User: The target is a transposase from Lactobacillales, possibly just one domain of it: MFPNINEMKIYLVCGKTDLRKGIDGLAALVLENFDLDVYDNAIFLFCGTRADRFKALYWDKTGFVLYYKRIDNGHFQWPRKQNEVCNLRPSQLRRLLSGLAIEEKKTIKPGTKGILF

The starting design is a 92-residue minibinder: DPDEPLEIEANIYGMSREELIAFLRRLADMAERNNRPATIILIDKTKNGLPAGYVFDADSANSAVLGVLEHLADEYGDEILEAFLEAYRRRQ

Predicted complex (target, then binder):
């Protein structure tokens, strides 16, 4: 089932991801695009073209798990900036999964002081 | 308990195409009778032989089965989708 995220590194891949990729494809995406380790007690979340669903990839000590969540009413407020990964706190992920934004902030250009870094 | 979300777990590693289609048909039949939130867990292996779990969690059984159908088409080929739809239409 969905893992206990309180003790995991949480990485949200912003923008749209081709969810037709399987475990191997998504793991390769994480390593090649962000140089992150899928085995290092981490969970990686991906949103497709439609924001009513997401996939989460994690290593569960004995095997990979690819978790797919789909809701019938509503959308996940997924960050849109392509080619960016966000390291989330558990509370931010729980907000996202509840249909809320992970962070409400005034628009400030990248490179100024930001919380998500 | 008819109010609890449905939970189904199946090991599909080594299933033939015919077995996968029959499995999908059983899932679709279940979804038609049980319009409740559902979790479907598939135990399988990656193409490199690593143990893999695929978890489909949805607000309705129909949506969970659609997720499984999409996954099987992506992993085992679009012909799974076509064969399932053909068999489904014949039962109408």

Where do they meet?

Advisor: The binder's third strand pairs with the target strand running from Phe64 to Arg70. The following loop and second helix reach target Asp72, Arg70, Arg53 and Arg20, while target Ile23 lies beside the binder's sheet. Every structure and binding verdict here comes from computation, not experiment. Each design is built on the incumbent, the best so far, and compared with it.

User: Is the design with N48K and Y54N predicted to bind worse than the start?

Advisor: Yes, far worse, with no reliable placement on the target. Binder Asn48, in a loop, only grazes target Asp24, whereas Tyr54, on the pairing strand, rests against target Ile23 and Leu66. A small polar asparagine probably covers that greasy patch poorly, though either edit could be responsible.

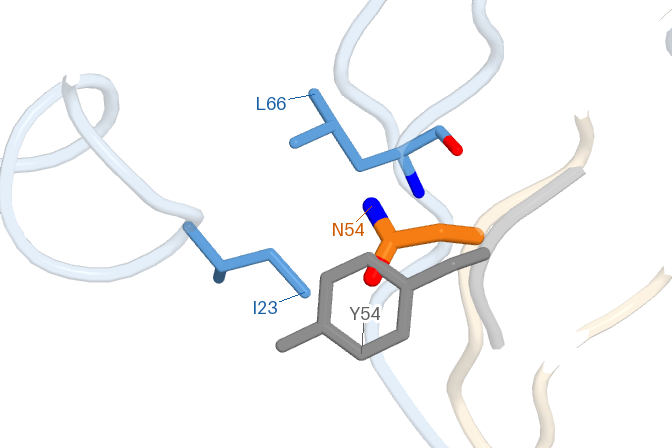
Y54N overlaid on the earlier pose near target Ile23 and Leu66, with the old side chain gray, the new one orange and target residues blue. Each close-up shows one of several predicted models, with close polar atoms joined by dashes; the text goes by what most predictions agree on, which may be fewer bonds.

User: Is G67D a predicted improvement or a regression?

Advisor: Neither; it performs on par, and the incumbent stays. Binder Gly67, in the second helix, hardly reaches target Tyr68. Aspartate there forms a salt bridge with target Arg70, and binder His71 gains a hydrogen bond to target Tyr68. However, binder Glu70 loses its bridge to target Arg53, and binder Asp59 sits near the like-charged target Asp72. Gains and losses may cancel.

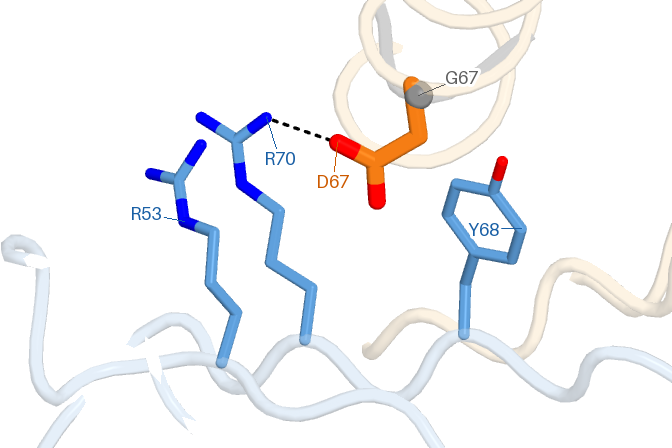
G67D with target Arg53, Tyr68 and Arg70.

User: Is D57V an expected upgrade?

Advisor: No, a large downgrade, with no dependable pose. Binder Asp57, on the pairing strand, hydrogen-bonds to target Tyr67 and forms a salt bridge with Lys69, while its backbone pairs with Tyr68 and Arg70. Valine suits strands but can make neither of those side-chain bonds, which likely explains the drop.

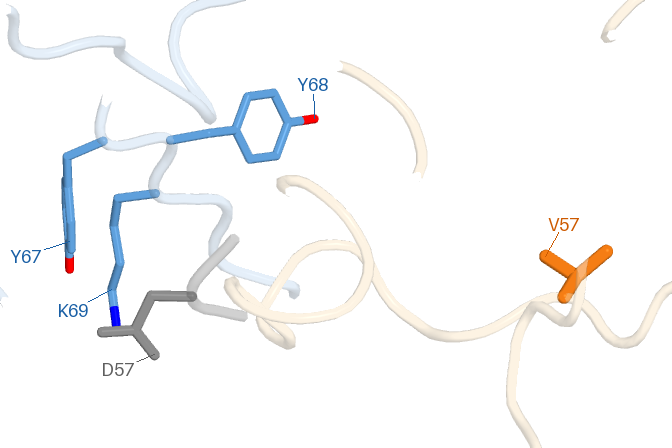
D57V overlaid on the earlier pose beside target Tyr67, Tyr68 and Lys69.

User: Do Y54V and D59H together make predicted binding worse?

Advisor: Yes, much worse. At binder position 54, valine loses target Ile23 and only brushes Leu66. In the loop, binder Asp59 has hydrogen bonds to the backbone of target Arg70 and Asp72 and lies against Ile71; histidine merely skims that stretch. The second helix picks up contacts with target Arg70 and Tyr68, apparently too little to compensate. Both edited sites loosen, so the blame cannot be assigned.

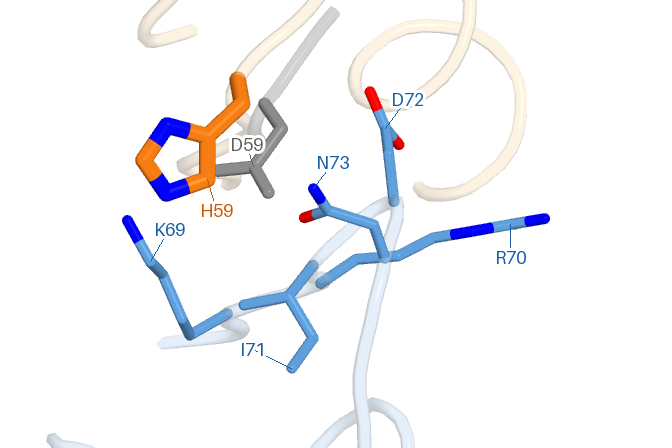
D59H with target Lys69 through Asn73.

User: In modelled binding, are S60Q and D74H an improvement or a regression?

Advisor: A severe regression, leaving the pose uncertain. In the incumbent, loop residue Ser60 hydrogen-bonds to target Asp72, and helix residue Asp74 lies against target Arg20. Glutamine may be too long for the first role, and histidine gives up a negative charge beside arginine. Either could matter.

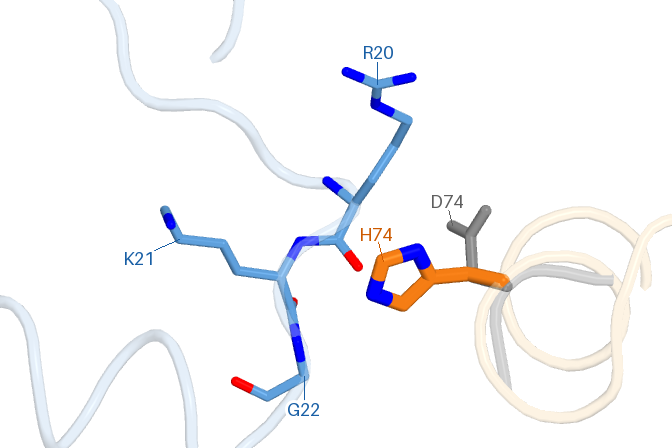
D74H overlaid on the earlier pose near target Arg20, Lys21 and Gly22.

User: Is S63H a predicted upgrade?

Advisor: No, a steep downgrade, with no convincing complex. Binder Ser63, in the second helix, tucks against target Arg70 and hydrogen-bonds to Asp72. Histidine can also make hydrogen bonds, but its ring is probably too bulky to fit here.

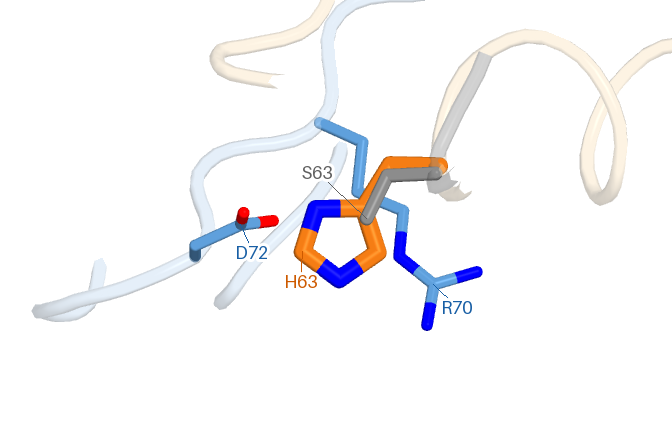
S63H overlaid on the earlier pose beside target Arg70 and Asp72.

User: Is the design with A52G and G67L expected to bind worse?

Advisor: No, it is about equivalent and is not kept. Binder position 52, on the pairing strand, only grazes target Ile23 and Phe64 as either alanine or glycine. Leucine at helix position 67 adds packing against target Tyr68 and Arg70. Meanwhile, binder Leu50 and Pro51 lose their hold on target Phe64, and binder Asp59 loses its backbone bond to target Arg70. Better helix packing may be offset by fraying at the ends of the strand pairing.

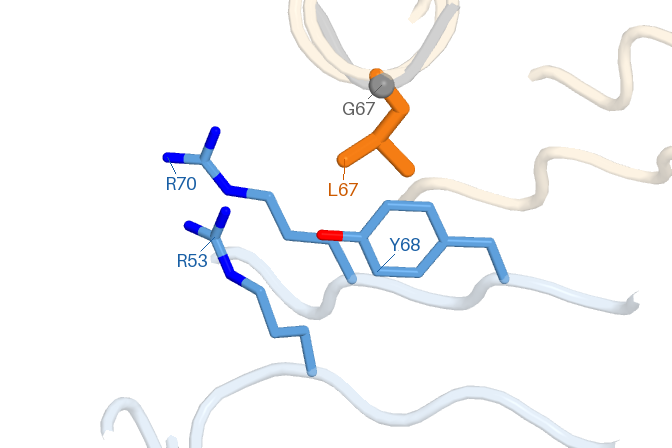
G67L with target Arg53, Tyr68 and Arg70.

User: Is Y54E an improvement or a regression in the predictions?

Advisor: A major regression, with no trustworthy pose. This edit alone swaps the binder ring covering target Ile23 and Leu66 for a charged group. Together with the asparagine and valine designs, it suggests that this patch wants a large, mostly nonpolar partner.

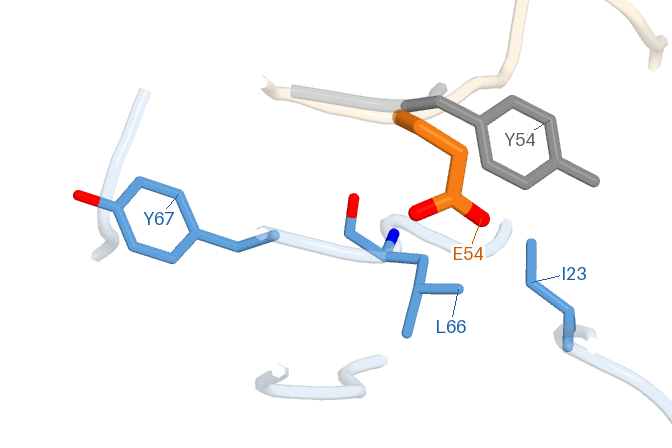
Y54E overlaid on the earlier pose near target Ile23, Leu66 and Tyr67.

User: Do A52F and A58I make a predicted upgrade?

Advisor: No, a large downgrade, and the binder finds no clear placement. Both alanines sit on the pairing strand, Ala52 just touching target Ile23 and Phe64, and Ala58 just touching target Arg70. Light contact need not mean spare room: one or both larger side chains may crowd the interface or the binder's own fold.

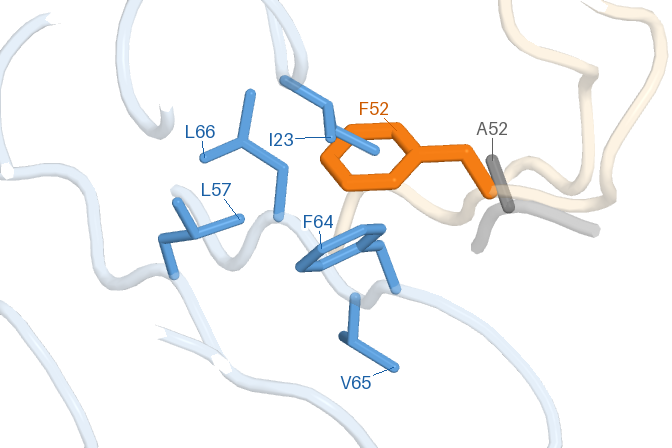
A52F overlaid on the earlier pose among target Ile23, Leu57, Phe64, Val65 and Leu66.

User: Is the E70Y design worse in computed binding?

Advisor: Yes, far worse, and its pose is unreliable. From the second helix, binder Glu70 forms salt bridges with target Arg53 and Arg70. Tyrosine removes the charge and adds bulk, plausibly a poor trade between arginines.

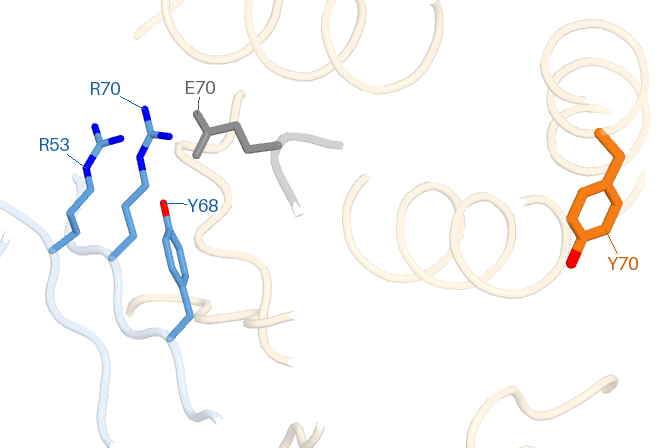
E70Y overlaid on the earlier pose near target Arg53, Tyr68 and Arg70.

User: Are D57P and E75Q a predicted improvement or a regression?

Advisor: A heavy regression, without a credible pose. Proline removes binder Asp57's acid, which engages target Tyr67 and Lys69, and lacks the backbone NH used in strand pairing. Binder Glu75, in the second helix, scarcely meets target Gly22. Proline is the likelier cause, though this design does not isolate it.

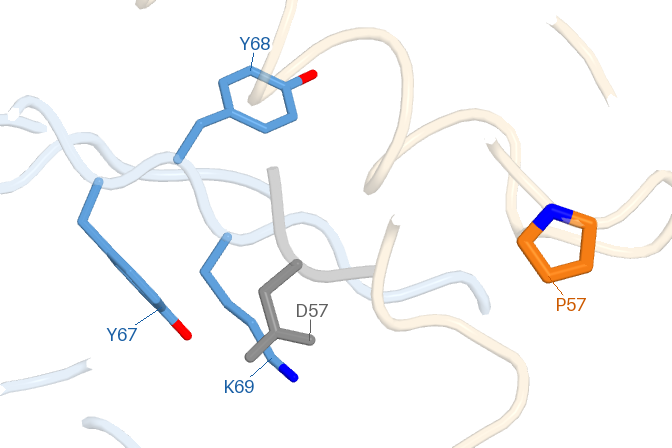
D57P overlaid on the earlier pose beside target Tyr67, Tyr68 and Lys69.

User: Is S63Y with D74Q an expected upgrade?

Advisor: No, a large downgrade, with no settled position on the target. In the binder's second helix, tyrosine replaces the small serine beside target Arg70 and Asp72, and glutamine removes the charge beside target Arg20. Crowding at position 63 would fit the histidine result, but D74Q may contribute too.

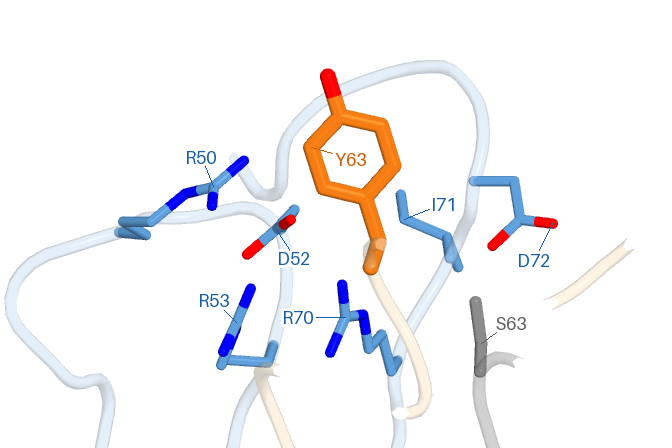
S63Y overlaid on the earlier pose near target Arg50, Asp52, Arg53, Arg70, Ile71 and Asp72.

User: Does S60P worsen predicted binding?

Advisor: Yes, greatly, and no firm pose emerges. Proline cannot donate the hydrogen bond that binder Ser60 makes to target Asp72, and it may also reshape the loop. With the glutamine design, this points to a need for a short donor here.

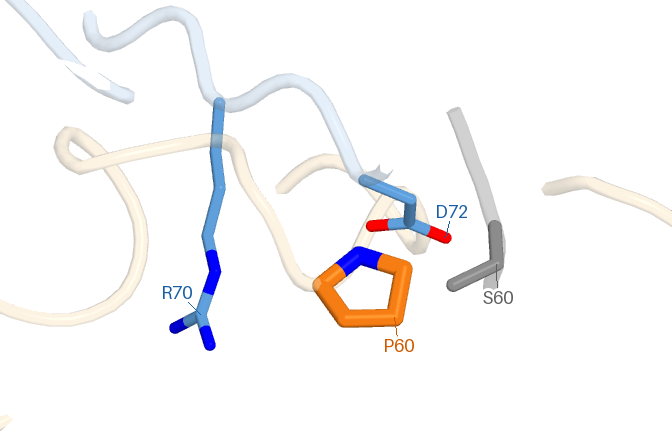
S60P overlaid on the earlier pose beside target Arg70 and Asp72.

User: Is G53R an improvement or a regression in modelled binding?

Advisor: An improvement, and it becomes the incumbent. Binder Gly53 pairs with target Phe64 and Leu66 through its backbone alone. Arginine keeps that pairing, lays its long side chain against target Val65 and forms a salt bridge with target Asp60. Binder Leu66 also comes to rest on target Arg70. The gain may come from the added contacts, and from arginine suiting a strand better than flexible glycine does.

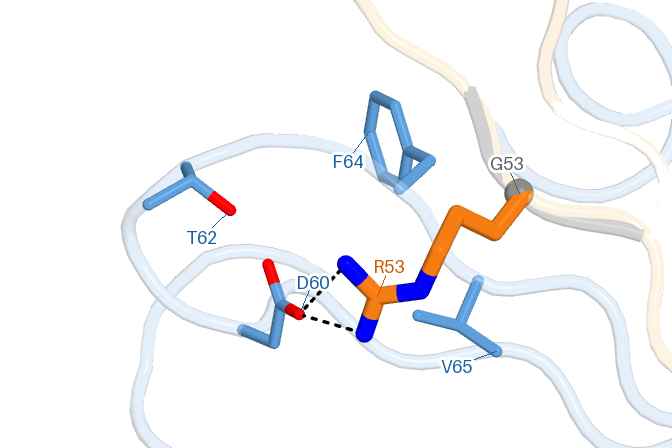
G53R with target Asp60, Thr62, Phe64 and Val65.

User: Are D57E and I80E a predicted upgrade on that?

Advisor: Yes, an upgrade, and both carry forward alongside G53R. Binder Glu57 keeps the aspartate's interactions: the hydrogen bond to target Tyr67, the salt bridge with Lys69 and the backbone pairing. Position 80, in the binder's third helix, has no lasting target contact before or after, and binder Leu66 loses its packing on target Arg70. The contacts do not explain the gain, and neither edit can be credited alone.

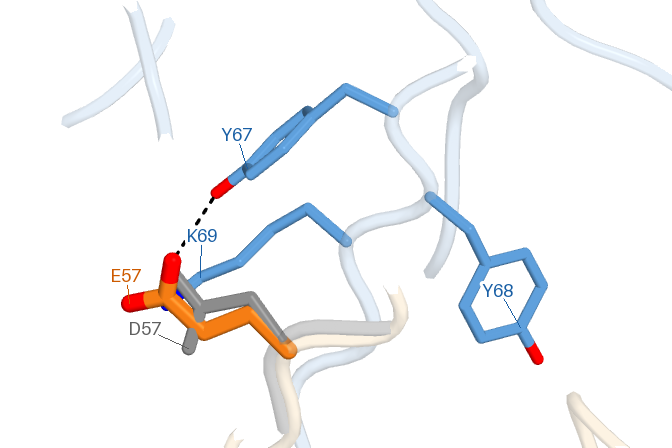
D57E with target Tyr67, Tyr68 and Lys69.

User: Is the L50F design expected to bind worse than the incumbent?

Advisor: Yes, it is worse, so leucine stays. At the start of the binder's pairing strand, both leucine and phenylalanine lie against target Phe64. The rigid ring may fit less comfortably, but the contacts show no clear reason.

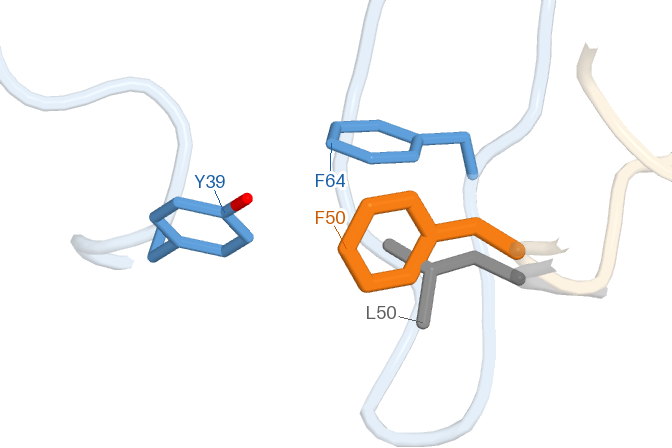
L50F with target Tyr39 and Phe64.

User: Which design is best overall?

Advisor: The one carrying G53R, D57E and I80E. It has a confidently modelled interface and is predicted to bind far better than the start: DPDEPLEIEANIYGMSREELIAFLRRLADMAERNNRPATIILIDKTKNGLPARYVFEADSANSAVLGVLEHLADEYGDEELEAFLEAYRRRQ

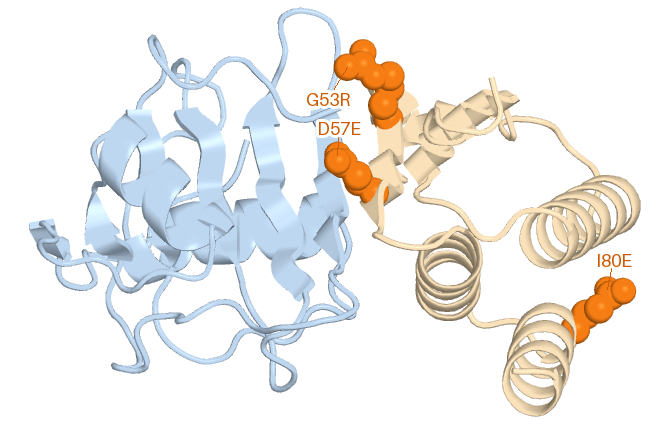
The final complex, with the target pale blue, the binder pale orange and side chains that differ from the start as orange spheres.

User: What does this target want from a binder?

Advisor: The predictions favor a strand paired along target Phe64 to Arg70, using the backbone of binder positions 51, 53, 55, 57 and 59. On that strand, they favor leucine at 50, a large aromatic at 54 over target Ile23 and Leu66, and an acid at 57 for target Tyr67 and Lys69. Arginine beats glycine at 53, although its contacts with target Asp60 and Val65 do not persist in the final model, so their role is uncertain.

Beyond the strand, they favor small hydrogen-bond donors at binder positions 60 and 63 for target Asp72, and glutamate at 70 for target Arg53. Keeping binder Asp59 and Asp74, and the alanines at 52 and 58, looks prudent, though these change only in paired edits. Position 67 appears tolerant.

The predictions argue against a small or charged residue at 54, losing the acid at 57 or 70, proline at 57 or 60, and bulky rings at 63.